# Swaps in a minibinder against a MarR-type protein

The target was an HTH marR-type domain-containing protein from unclassified Candidatus Omnitrophota, possibly one domain of a longer chain.

Target sequence: MKREEKGMKKQSSPEKLGFLLQRIMKILRAQGRRVLAEENLTFPQYYALSLLNKKGFWEMSDLKKELLITGAGATGIANHLIKKRLAQRRRSTDDRRVVNIRITDKGKKIIERAFRQRRDYLASNLKRIDADKKKLLMKGLEIFASVLEEDI

Starting design, an 81-residue minibinder: MEEKLRKALKRLGFTDEEIEKIIEAFKKRNPGKEPTPENVFRFLAEISDKGDEDDPEIQELADDFMEMVIENGGIQKVLKQ

Computed backbone of the complex, before any changes:
Amino acid sequence: MKREEKGMKKQSSPEKLGFLLQRIMKILRAQGRRVLAEENLTFPQYYALSLLNKKGFWEMSDLKKELLITGAGATGIANHLIKKRLAQRRRSTDDRRVVNIRITDKGKKIIERAFRQRRDYLASNLKRIDADKKKLLMKGLEIFASVLEEDI
Amino acid sequence: MEEKLRKALKRLGFTDEEIEKIIEAFKKRNPGKEPTPENVFRFLAEISDKGDEDDPEIQELADDFMEMVIENGGIQKVLKQ
């Protein structure tokens, strides 16, 4: 397919795609912030909760490395999650200096709510697109995603 | 090196304008610190964690950074790219 060249302010296809993706993602992020506000969570606290959800058992030292925050900062995040009953602390019976942390069912429900809110927002807006255009959109996204996944 | 930081932020999905605002804010608040990816990422994570940034644009950039990190599989994966 041949693209028409223009004089001023020409953007390449990769640049236009990058702007489009960022614009869409900014909108989706703004919608997702509602769950965090309702639960009084910061994004680093939510990030910590998402890590706990992916791996059910964490040593505090490992969590600190993923958070890129001082040990005091990571401990503060963990303490906040424990105070809200989103995570629970366990000491090792073998080495009492080792602190382990895991997500609770309440914490898992917050993660599930965040995913559900994004899905519902997408569903409600996809209904506003004609069926033929929706099919074209989904096909285009599937093709692009497939190409990117091959590099993984 | 500032070049490595710019490349990392661009890979995450920030525009050149957003990258300049991030670097300007970092330098203003952290005089004498090198703007390495690690230093700037910690700066943004701390702003996002506190949630009381006076400049709403800087707060949004910090929150966007944390969401981008989550989407890309974690801070360590972002740093190692």
């Amino acid at each position: 397919m041949k693209r028409e060249e223009k004089g001023m302010k020409k953007q390449s296809s990769p640049e236009k795609l990058g702007f489009l993706l960022q614009r869409i993602m900014k909108i989706l992020r703004a919608q997702g912030r509602r769950v965090l506000a309702e639960e009084n969570l910061t994004f680093p606290q939510y990030y910590a909760l998402s890590l706990l959800n992916k791996k059910g058992f964490w040593e505090m030292s490992d969590l600190k490395k993923e958070l890129l925050i001082t040990g005091a900062g990571a401990t503060g995040i963990a303490n906040h999650l424990i105070k809200k009953r989103l995570a629970q602390r366990r000491r090792s019976t073998d080495d009492r200096r080792v602190v382990n942390i895991r997500i609770t069912d309440k914490g898992k429900k917050i993660i599930e709510r965040a995913f559900r809110q994004r899905r519902d927002y997408l569903a409600s807006n996809l209904k506003r697109i004609d069926a033929d255009k929706k099919k074209l959109l989904m096909k285009g996204l599937e093709i692009f995603a497939s190409v990117l996944e091959e590099d993984i | 090196m500032e070049e490595k930081l710019r490349k990392a932020l661009k890979r995450l999905g920030f525009t050149d304008e957003e990258i300049e605002k991030i670097i300007e804010a970092f330098k203003k608040r952290n005089p004498g610190k090198e703007p390495t990816p690690e230093n700037v990422f910690r700066f943004l994570a701390e702003i996002s964690d506190k949630g009381d940034e006076d400049d709403p644009e800087i707060q949004e950039l910090a929150d966007d950074f944390m969401e981008m990190v989550i989407e890309n599989g974690g801070i360590q994966k972002v740093l190692k790219q």

All structures and binding outcomes here were predicted by computer, and none was measured. Target residues are labelled as such, and all others belong to the binder.

The starting design sat mainly on helix 4. Asp63, Met66, Val69 and Ile70 covered a largely aromatic patch of target Phe43, Pro44, Tyr46 and Tyr47, while Asp64, Glu67 and Glu71 formed salt bridges along a basic stretch of target Lys26, Arg29 and Arg33. On helix 3, Asp49 hydrogen-bonded to target Thr42. On helix 5, Ile75 lay against target Tyr47 and Leu68, and Gln76 met target Lys65 and Glu66. Gly13 and Glu18 also reached target Gln22.

Each mutant was built from and compared with the reference, meaning the best design up to that point.

## Mutant 1: Glu60

Versus the reference, glutamate 60 to glutamine was predicted to bind about equally well. This helix 4 residue had only grazed target Lys26 and Arg33, and glutamine still grazed the arginine, so the charge apparently contributed little in this design. Asp64 lost its salt bridge to target Lys26 without a net cost. The starting design remained the reference.

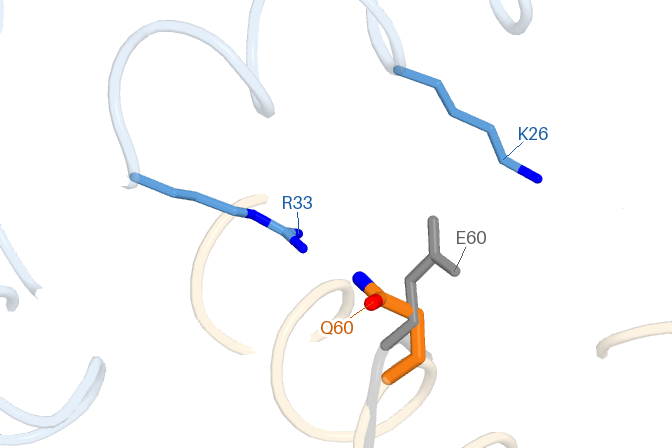
Glutamate 60 to glutamine beside target Lys26 and Arg33, with the old side chain gray, the new one orange and target residues blue. These views use one predicted model apiece and draw its polar contacts as dashes; some don't hold up in repeat predictions, and the text doesn't count them.

## Mutant 2: Ala45

The thing to know about alanine 45 to isoleucine was that it greatly strengthened the predicted interaction. From helix 3, alanine had scarcely reached target Pro44, whereas isoleucine nestled against target Pro44, Leu68 and Ile69. The larger, branched side chain probably filled a gap and shielded nonpolar surface from water. This mutant became the reference.

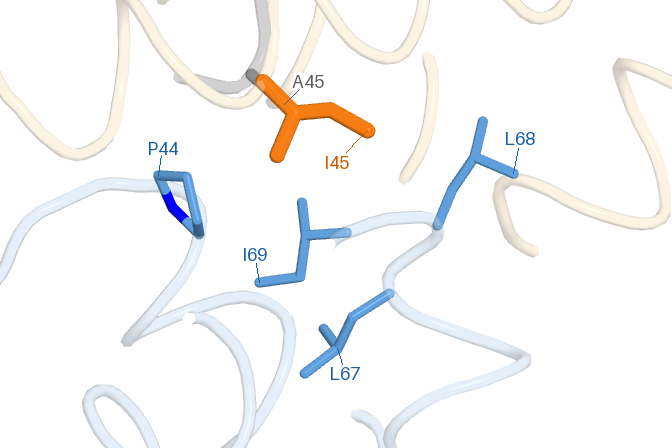
Alanine 45 to isoleucine among target Pro44, Leu67, Leu68 and Ile69.

## Mutant 3: Asp63 and Asp64

For aspartate 63 to asparagine with aspartate 64 to serine, the computed call was better binding. Asn63 kept the helix 4 contact with target Phe43, while Ser64 gave up salt bridges to target Lys26 and Arg33. New bridges joined Glu60 to target Arg33 and Glu71 to target Arg118. Thinning a crowded row of acids may have let the remaining ones pair better, though neither swap was tested alone. Both were carried forward.

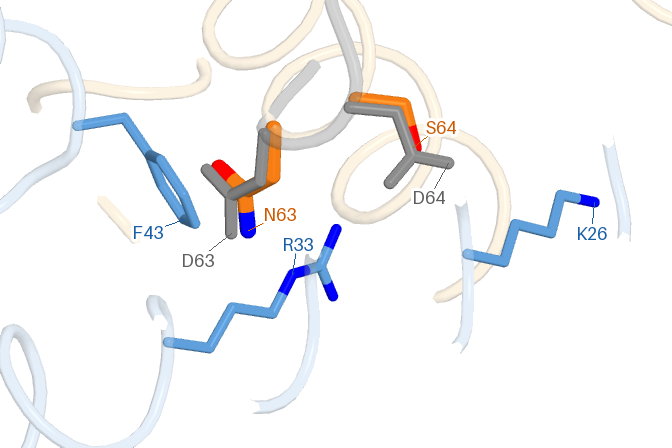
Aspartate 63 to asparagine and aspartate 64 to serine near target Lys26, Arg33 and Phe43.

## Mutant 4: Glu67 and Gly74

Model output for glutamate 67 to arginine with glycine 74 to histidine showed severely impaired binding. Glu67 had lain across target Arg29, Arg33 and Phe43, pairing with the second arginine, while Gly74 sat in a loop just brushing target Tyr47. The mutant could not be placed reliably, so charge repulsion and strain in the loop were only plausible explanations. Neither swap was kept.

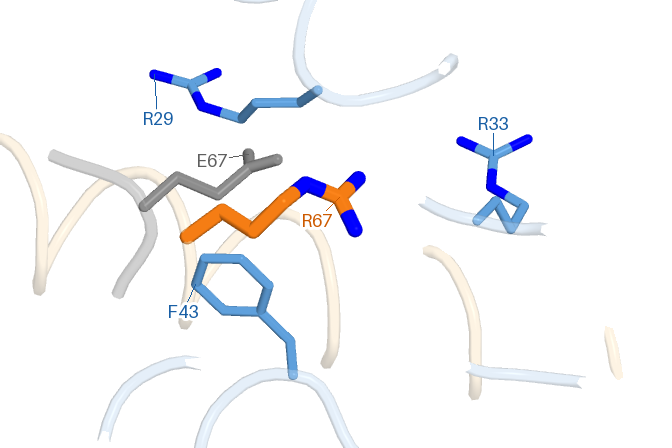
Glutamate 67 to arginine with target Arg29, Arg33 and Phe43.

## Mutant 5: Glu38 and Met68

Introduced into the binder, glutamate 38 to tyrosine and methionine 68 to aspartate left predicted affinity about the same. Tyr38, on helix 3, leaned on target Leu68 as glutamate had. Asp68 replaced packing against target Arg29 with a salt bridge, and Glu67 paired with that arginine too. Helix 5 lost some contacts, perhaps offsetting those gains. The reference stood.

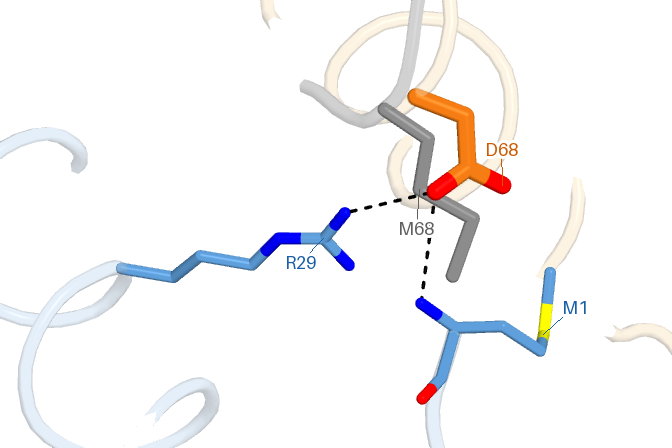
Methionine 68 to aspartate with target Met1 and Arg29.

## Mutant 6: Asp49 and Glu60

The predicted binding verdict on aspartate 49 to valine with glutamate 60 to aspartate was much worse. Valine could not supply the hydrogen bond to target Thr42 and hardly met target Pro44 and Ile77, where aspartate had packed. Asp60 kept its charge but lost the bridge to target Arg33, probably because it was a carbon shorter. Either loss could have mattered, and both swaps were dropped.

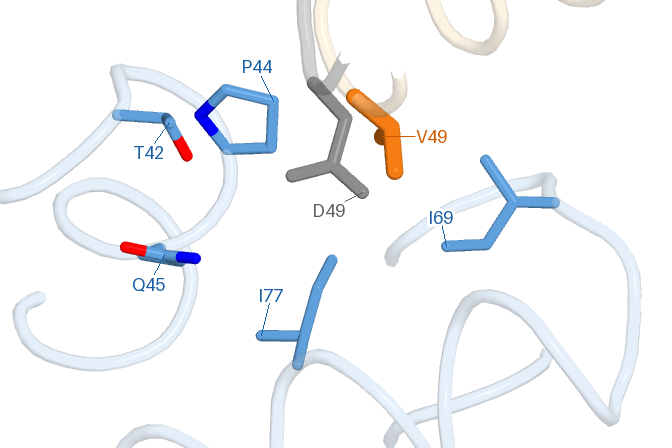
Aspartate 49 to valine near target Thr42, Pro44 and Ile77.

## Mutant 7: Glu60 and Leu79

Versus the reference, glutamate 60 to proline with leucine 79 to asparagine was modelled to bind far worse. Pro60 lost the bridge to target Arg33 and, lacking a backbone amide hydrogen, may have disturbed helix 4. On helix 5, polar Asn79 abandoned leucine's hydrophobic contact with target Leu68. Ile45 also came off that residue. The mutant was discarded.

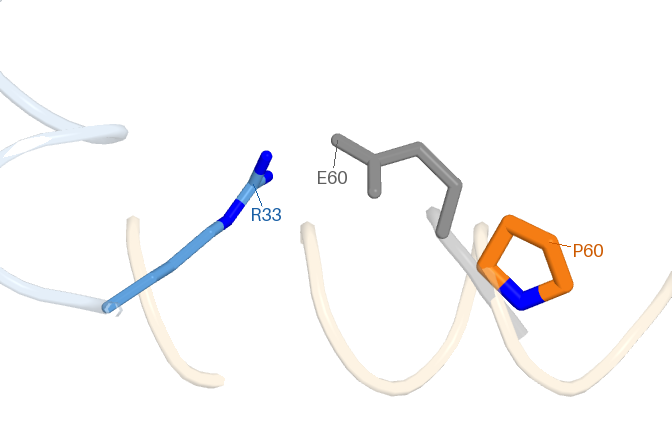
Glutamate 60 to proline with target Arg33.

## Mutant 8: Glu67 and Leu79

The finding for glutamate 67 to glutamine with leucine 79 to phenylalanine was a weaker predicted interaction. Gln67 preserved the packing and hydrogen-bonded to target Arg33 and the backbone of target Arg29, but the salt bridge was gone. Phe79 still met target Leu68, while Ile75 and Gln76 lost some packing. Neutral bonds may have been a poor substitute for the charge pair, or the ring may have nudged helix 5. Neither swap was retained.

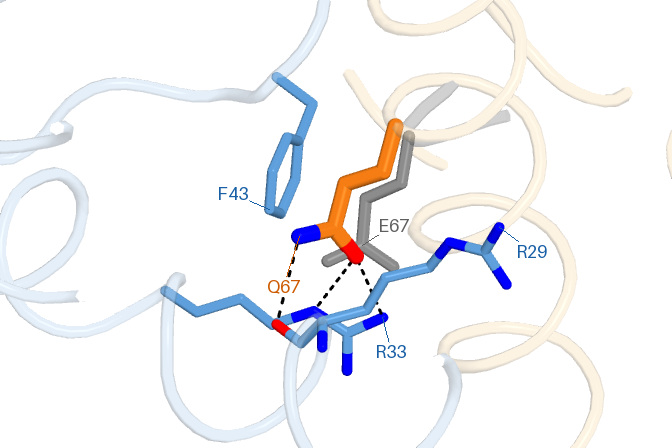
Glutamate 67 to glutamine beside target Arg29, Arg33 and Phe43.

## Mutant 9: Ser48 and Ile75

For serine 48 to asparagine with isoleucine 75 to threonine, the computed call was far worse binding. Ser48 had rested on target Pro44, and Ile75 on target Tyr47, Leu67 and Leu68. No trustworthy arrangement of the mutant complex emerged. Asparagine might have crowded helix 3 against the target, or threonine might have been too polar for its hydrophobic site. The reference was unchanged.

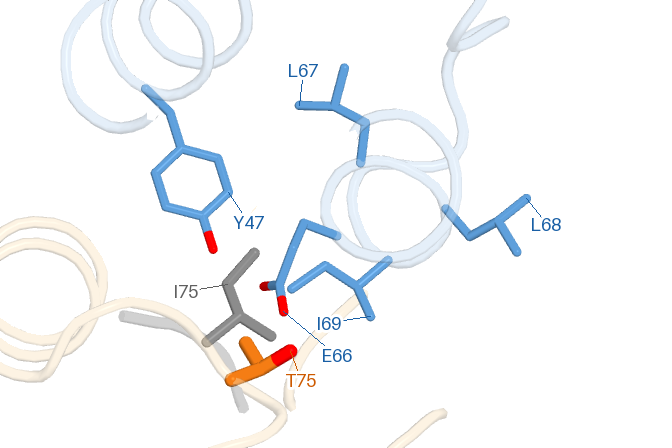
Isoleucine 75 to threonine with target Tyr47, Leu67 and Leu68.

## Mutant 10: Glu18 and Gln76

Model output for glutamate 18 to lysine with glutamine 76 to methionine showed essentially unaltered binding. Position 18, on helix 2, by now had no lasting target contact with either charge. Met76 stayed against target Glu66 but lost the hydrogen bond to the backbone of target Lys65, suggesting that bond was dispensable. The swaps were not adopted.

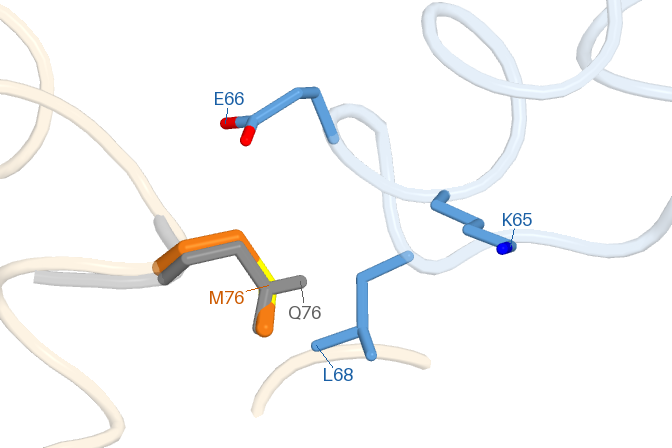
Glutamine 76 to methionine near target Lys65, Glu66 and Leu68.

## Mutant 11: Asn63 and Glu71

Introduced together, asparagine 63 to phenylalanine and glutamate 71 to alanine badly compromised predicted affinity. Phe63 kept target Phe43 and added contact with target Arg33, but Ala71 lost the bridges to target Arg29 and Arg118. Removing that acid seemed the likelier cause, although the bulky ring could not be ruled out. Both swaps were dropped.

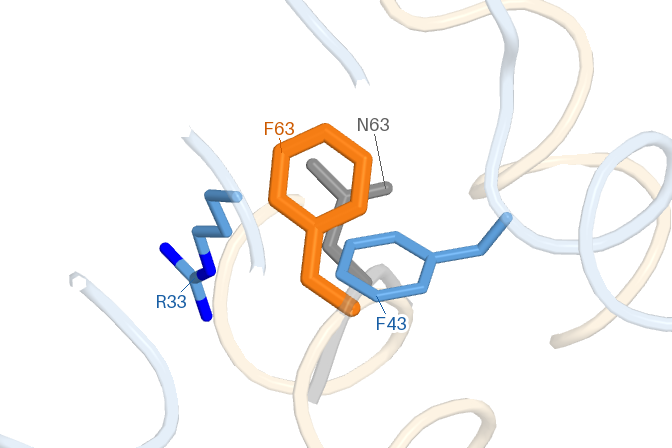
Asparagine 63 to phenylalanine beside target Arg33 and Phe43.

## Mutant 12: Glu46 and Leu79

The verdict on glutamate 46 to alanine with leucine 79 to isoleucine was worsened predicted binding. Ala46, on helix 3, no longer reached target Ile69, and Ile79 only skimmed target Leu68, where leucine had packed. Each swap reduced coverage of the same hydrophobic target loop, which plausibly explained the decline. The reference stood.

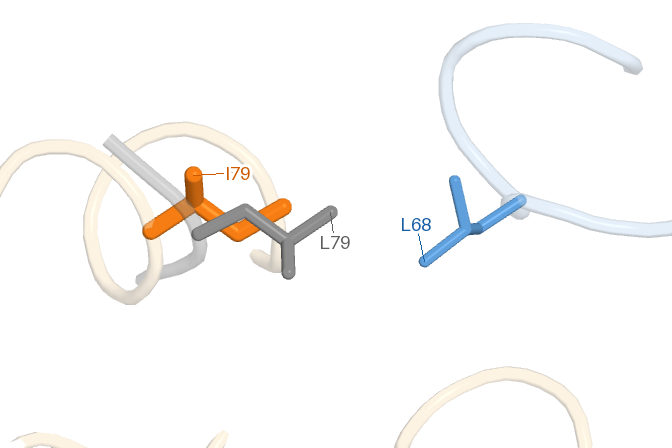
Leucine 79 to isoleucine beside target Leu68.

## Mutant 13: Glu46 and Gln76

Versus the reference, glutamate 46 to lysine with glutamine 76 to glutamate was predicted to bind far worse. Lys46, like alanine before it, lost contact with target Ile69. Glu76 could not donate glutamine's hydrogen bond and brought a negative charge close to target Glu66. Since methionine had done without that bond, repulsion seemed the likelier problem at position 76. The mutant was set aside.

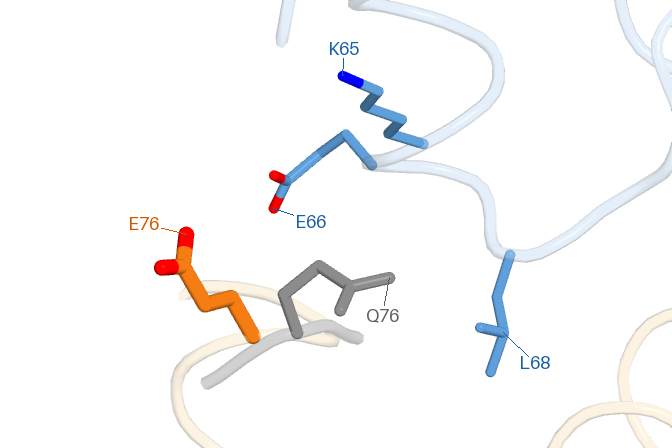
Glutamine 76 to glutamate near target Lys65, Glu66 and Leu68.

## Mutant 14: Asp49 and Glu71

The thing to know about aspartate 49 to serine with glutamate 71 to aspartate was that the pair weakened the modelled interaction. Asp71 retained the bridges to target Arg29 and Arg118, whereas Ser49 lost the bond to target Thr42 and the close fit against target Pro44 and Ile77. As with valine, this pointed to position 49 without isolating it. Neither swap was kept.

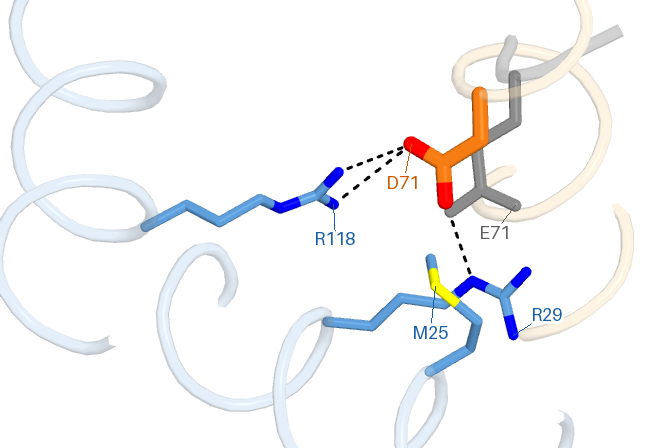
Glutamate 71 to aspartate with target Met25, Arg29 and Arg118.

## Mutant 15: Met68 and Ile75

For methionine 68 to arginine with isoleucine 75 to proline, the computed call was better binding. Pro75 kept the packing against target Tyr47, Leu67 and Leu68 but lost a backbone hydrogen bond to the tyrosine. Arg68 put a positive charge beside target Arg29, where methionine had packed. These local changes did not explain the gain.

Elsewhere, Phe41 and Arg42 settled against target Leu68, with Arg42 giving up a hydrogen bond to its backbone, and Asp49 gained a bond to target Gln45. Ile70 left target Tyr46, and Glu71 lost its bridge to target Arg118. Proline often suits the start of a helix and may have helped reseat the binder, but neither swap was tested alone. This mutant became the reference.

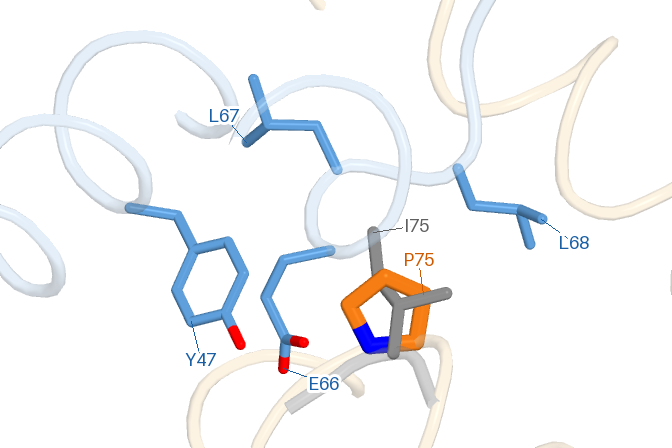
Isoleucine 75 to proline among target Tyr47, Glu66, Leu67 and Leu68.

## Mutant 16: Gln76

Model output for glutamine 76 to tyrosine showed little change in binding. The ring lay against target Lys65 and Glu66 without glutamine's hydrogen bond. Together with the methionine result, this suggested tolerance for varied uncharged side chains. Gln76 was retained.

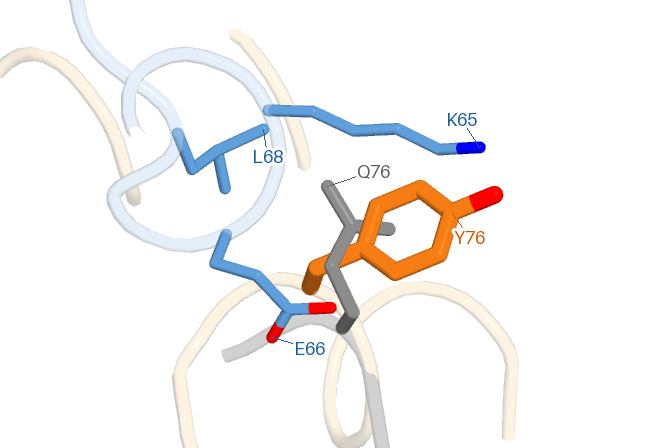
Glutamine 76 to tyrosine near target Lys65, Glu66 and Leu68.

## Mutant 17: Ile70 and Pro75

Introduced into the binder, isoleucine 70 to tryptophan and proline 75 to phenylalanine sharply lowered predicted affinity. Both kept their predecessors' packing partners, while Trp70 added a hydrogen bond to target Ser50 and Phe75 restored the backbone bond to target Tyr47. However, Glu38, Arg42 and Ile45 all came away from target Leu68, suggesting that the added bulk had pried helix 3 from the target loop. Both swaps were dropped.

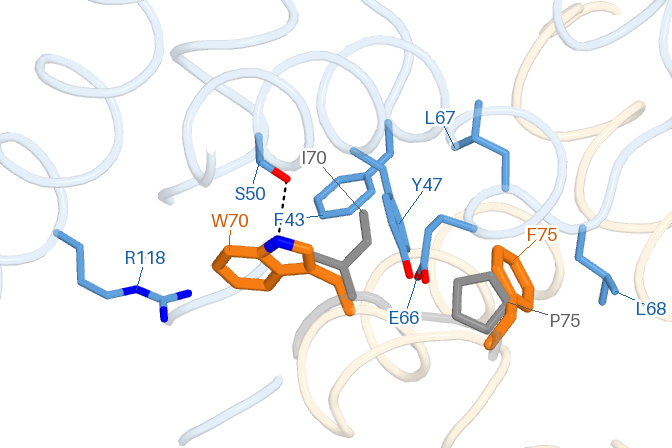
Isoleucine 70 to tryptophan and proline 75 to phenylalanine with target Phe43, Tyr47, Ser50, Leu67 and Leu68.

## Mutant 18: Phe41

The verdict on phenylalanine 41 to histidine was roughly steady predicted binding. Phenylalanine had rested on target Leu68, which the smaller, more polar ring only brushed. That helix 3 contact therefore seemed to contribute little by itself. The reference was kept.

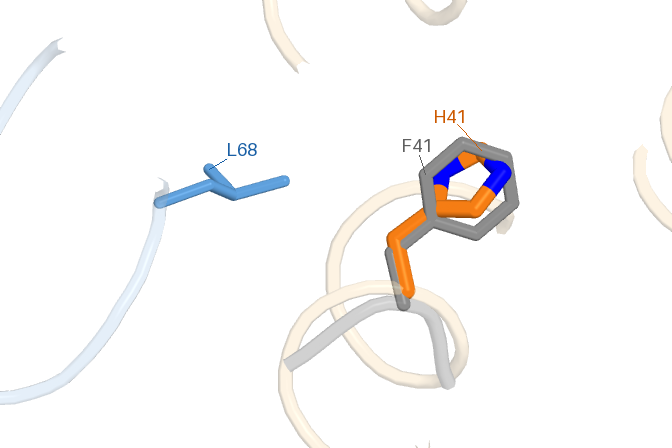
Phenylalanine 41 to histidine beside target Leu68.

## The resulting design

The best design was mutant 15, predicted to bind far better than the start, with a confidently modelled interface. It carried alanine 45 to isoleucine, aspartate 63 to asparagine, aspartate 64 to serine, methionine 68 to arginine and isoleucine 75 to proline.

Final sequence: MEEKLRKALKRLGFTDEEIEKIIEAFKKRNPGKEPTPENVFRFLIEISDKGDEDDPEIQELANSFMERVIENGGPQKVLKQ

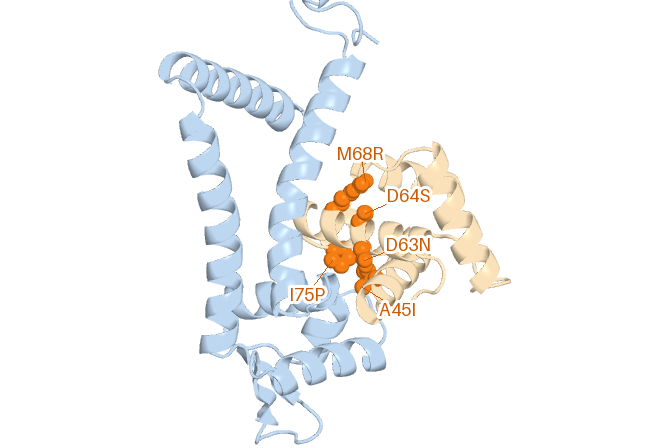
The final complex, with the target pale blue, the binder pale orange and side chains that differ from the start as orange spheres.

## What this target wants from a binder

The predictions favored close hydrophobic coverage of target Pro44, Leu68 and Ile69. Isoleucine at binder position 45 gave the clearest evidence, as the only gain from a single swap. Paired swaps suggested keeping leucine at 79, glutamate at 46 for its packing, and aspartate at 49 for its bond to target Thr42. Met66, which was never varied, joined Ile70 and Pro75 over target Phe43 and Tyr47, where moderately sized nonpolar side chains seemed to fit.

Facing target Arg29 and Arg33, the predictions favored well-placed acids: glutamate at 67, an acid at 71, and glutamate at 60 once positions 63 and 64 were neutral. Position 68 tolerated either charge in the pairs tried, and position 76 accepted several uncharged residues.

The changes to avoid, all inferred from paired swaps, were removing those acids, placing a positive charge at 67 or a negative one at 76, putting polar residues at 75 or 79, and crowding 70 and 75 with large rings. Extra hydrogen bonds or salt bridges did not reliably improve predicted binding when packing was lost elsewhere.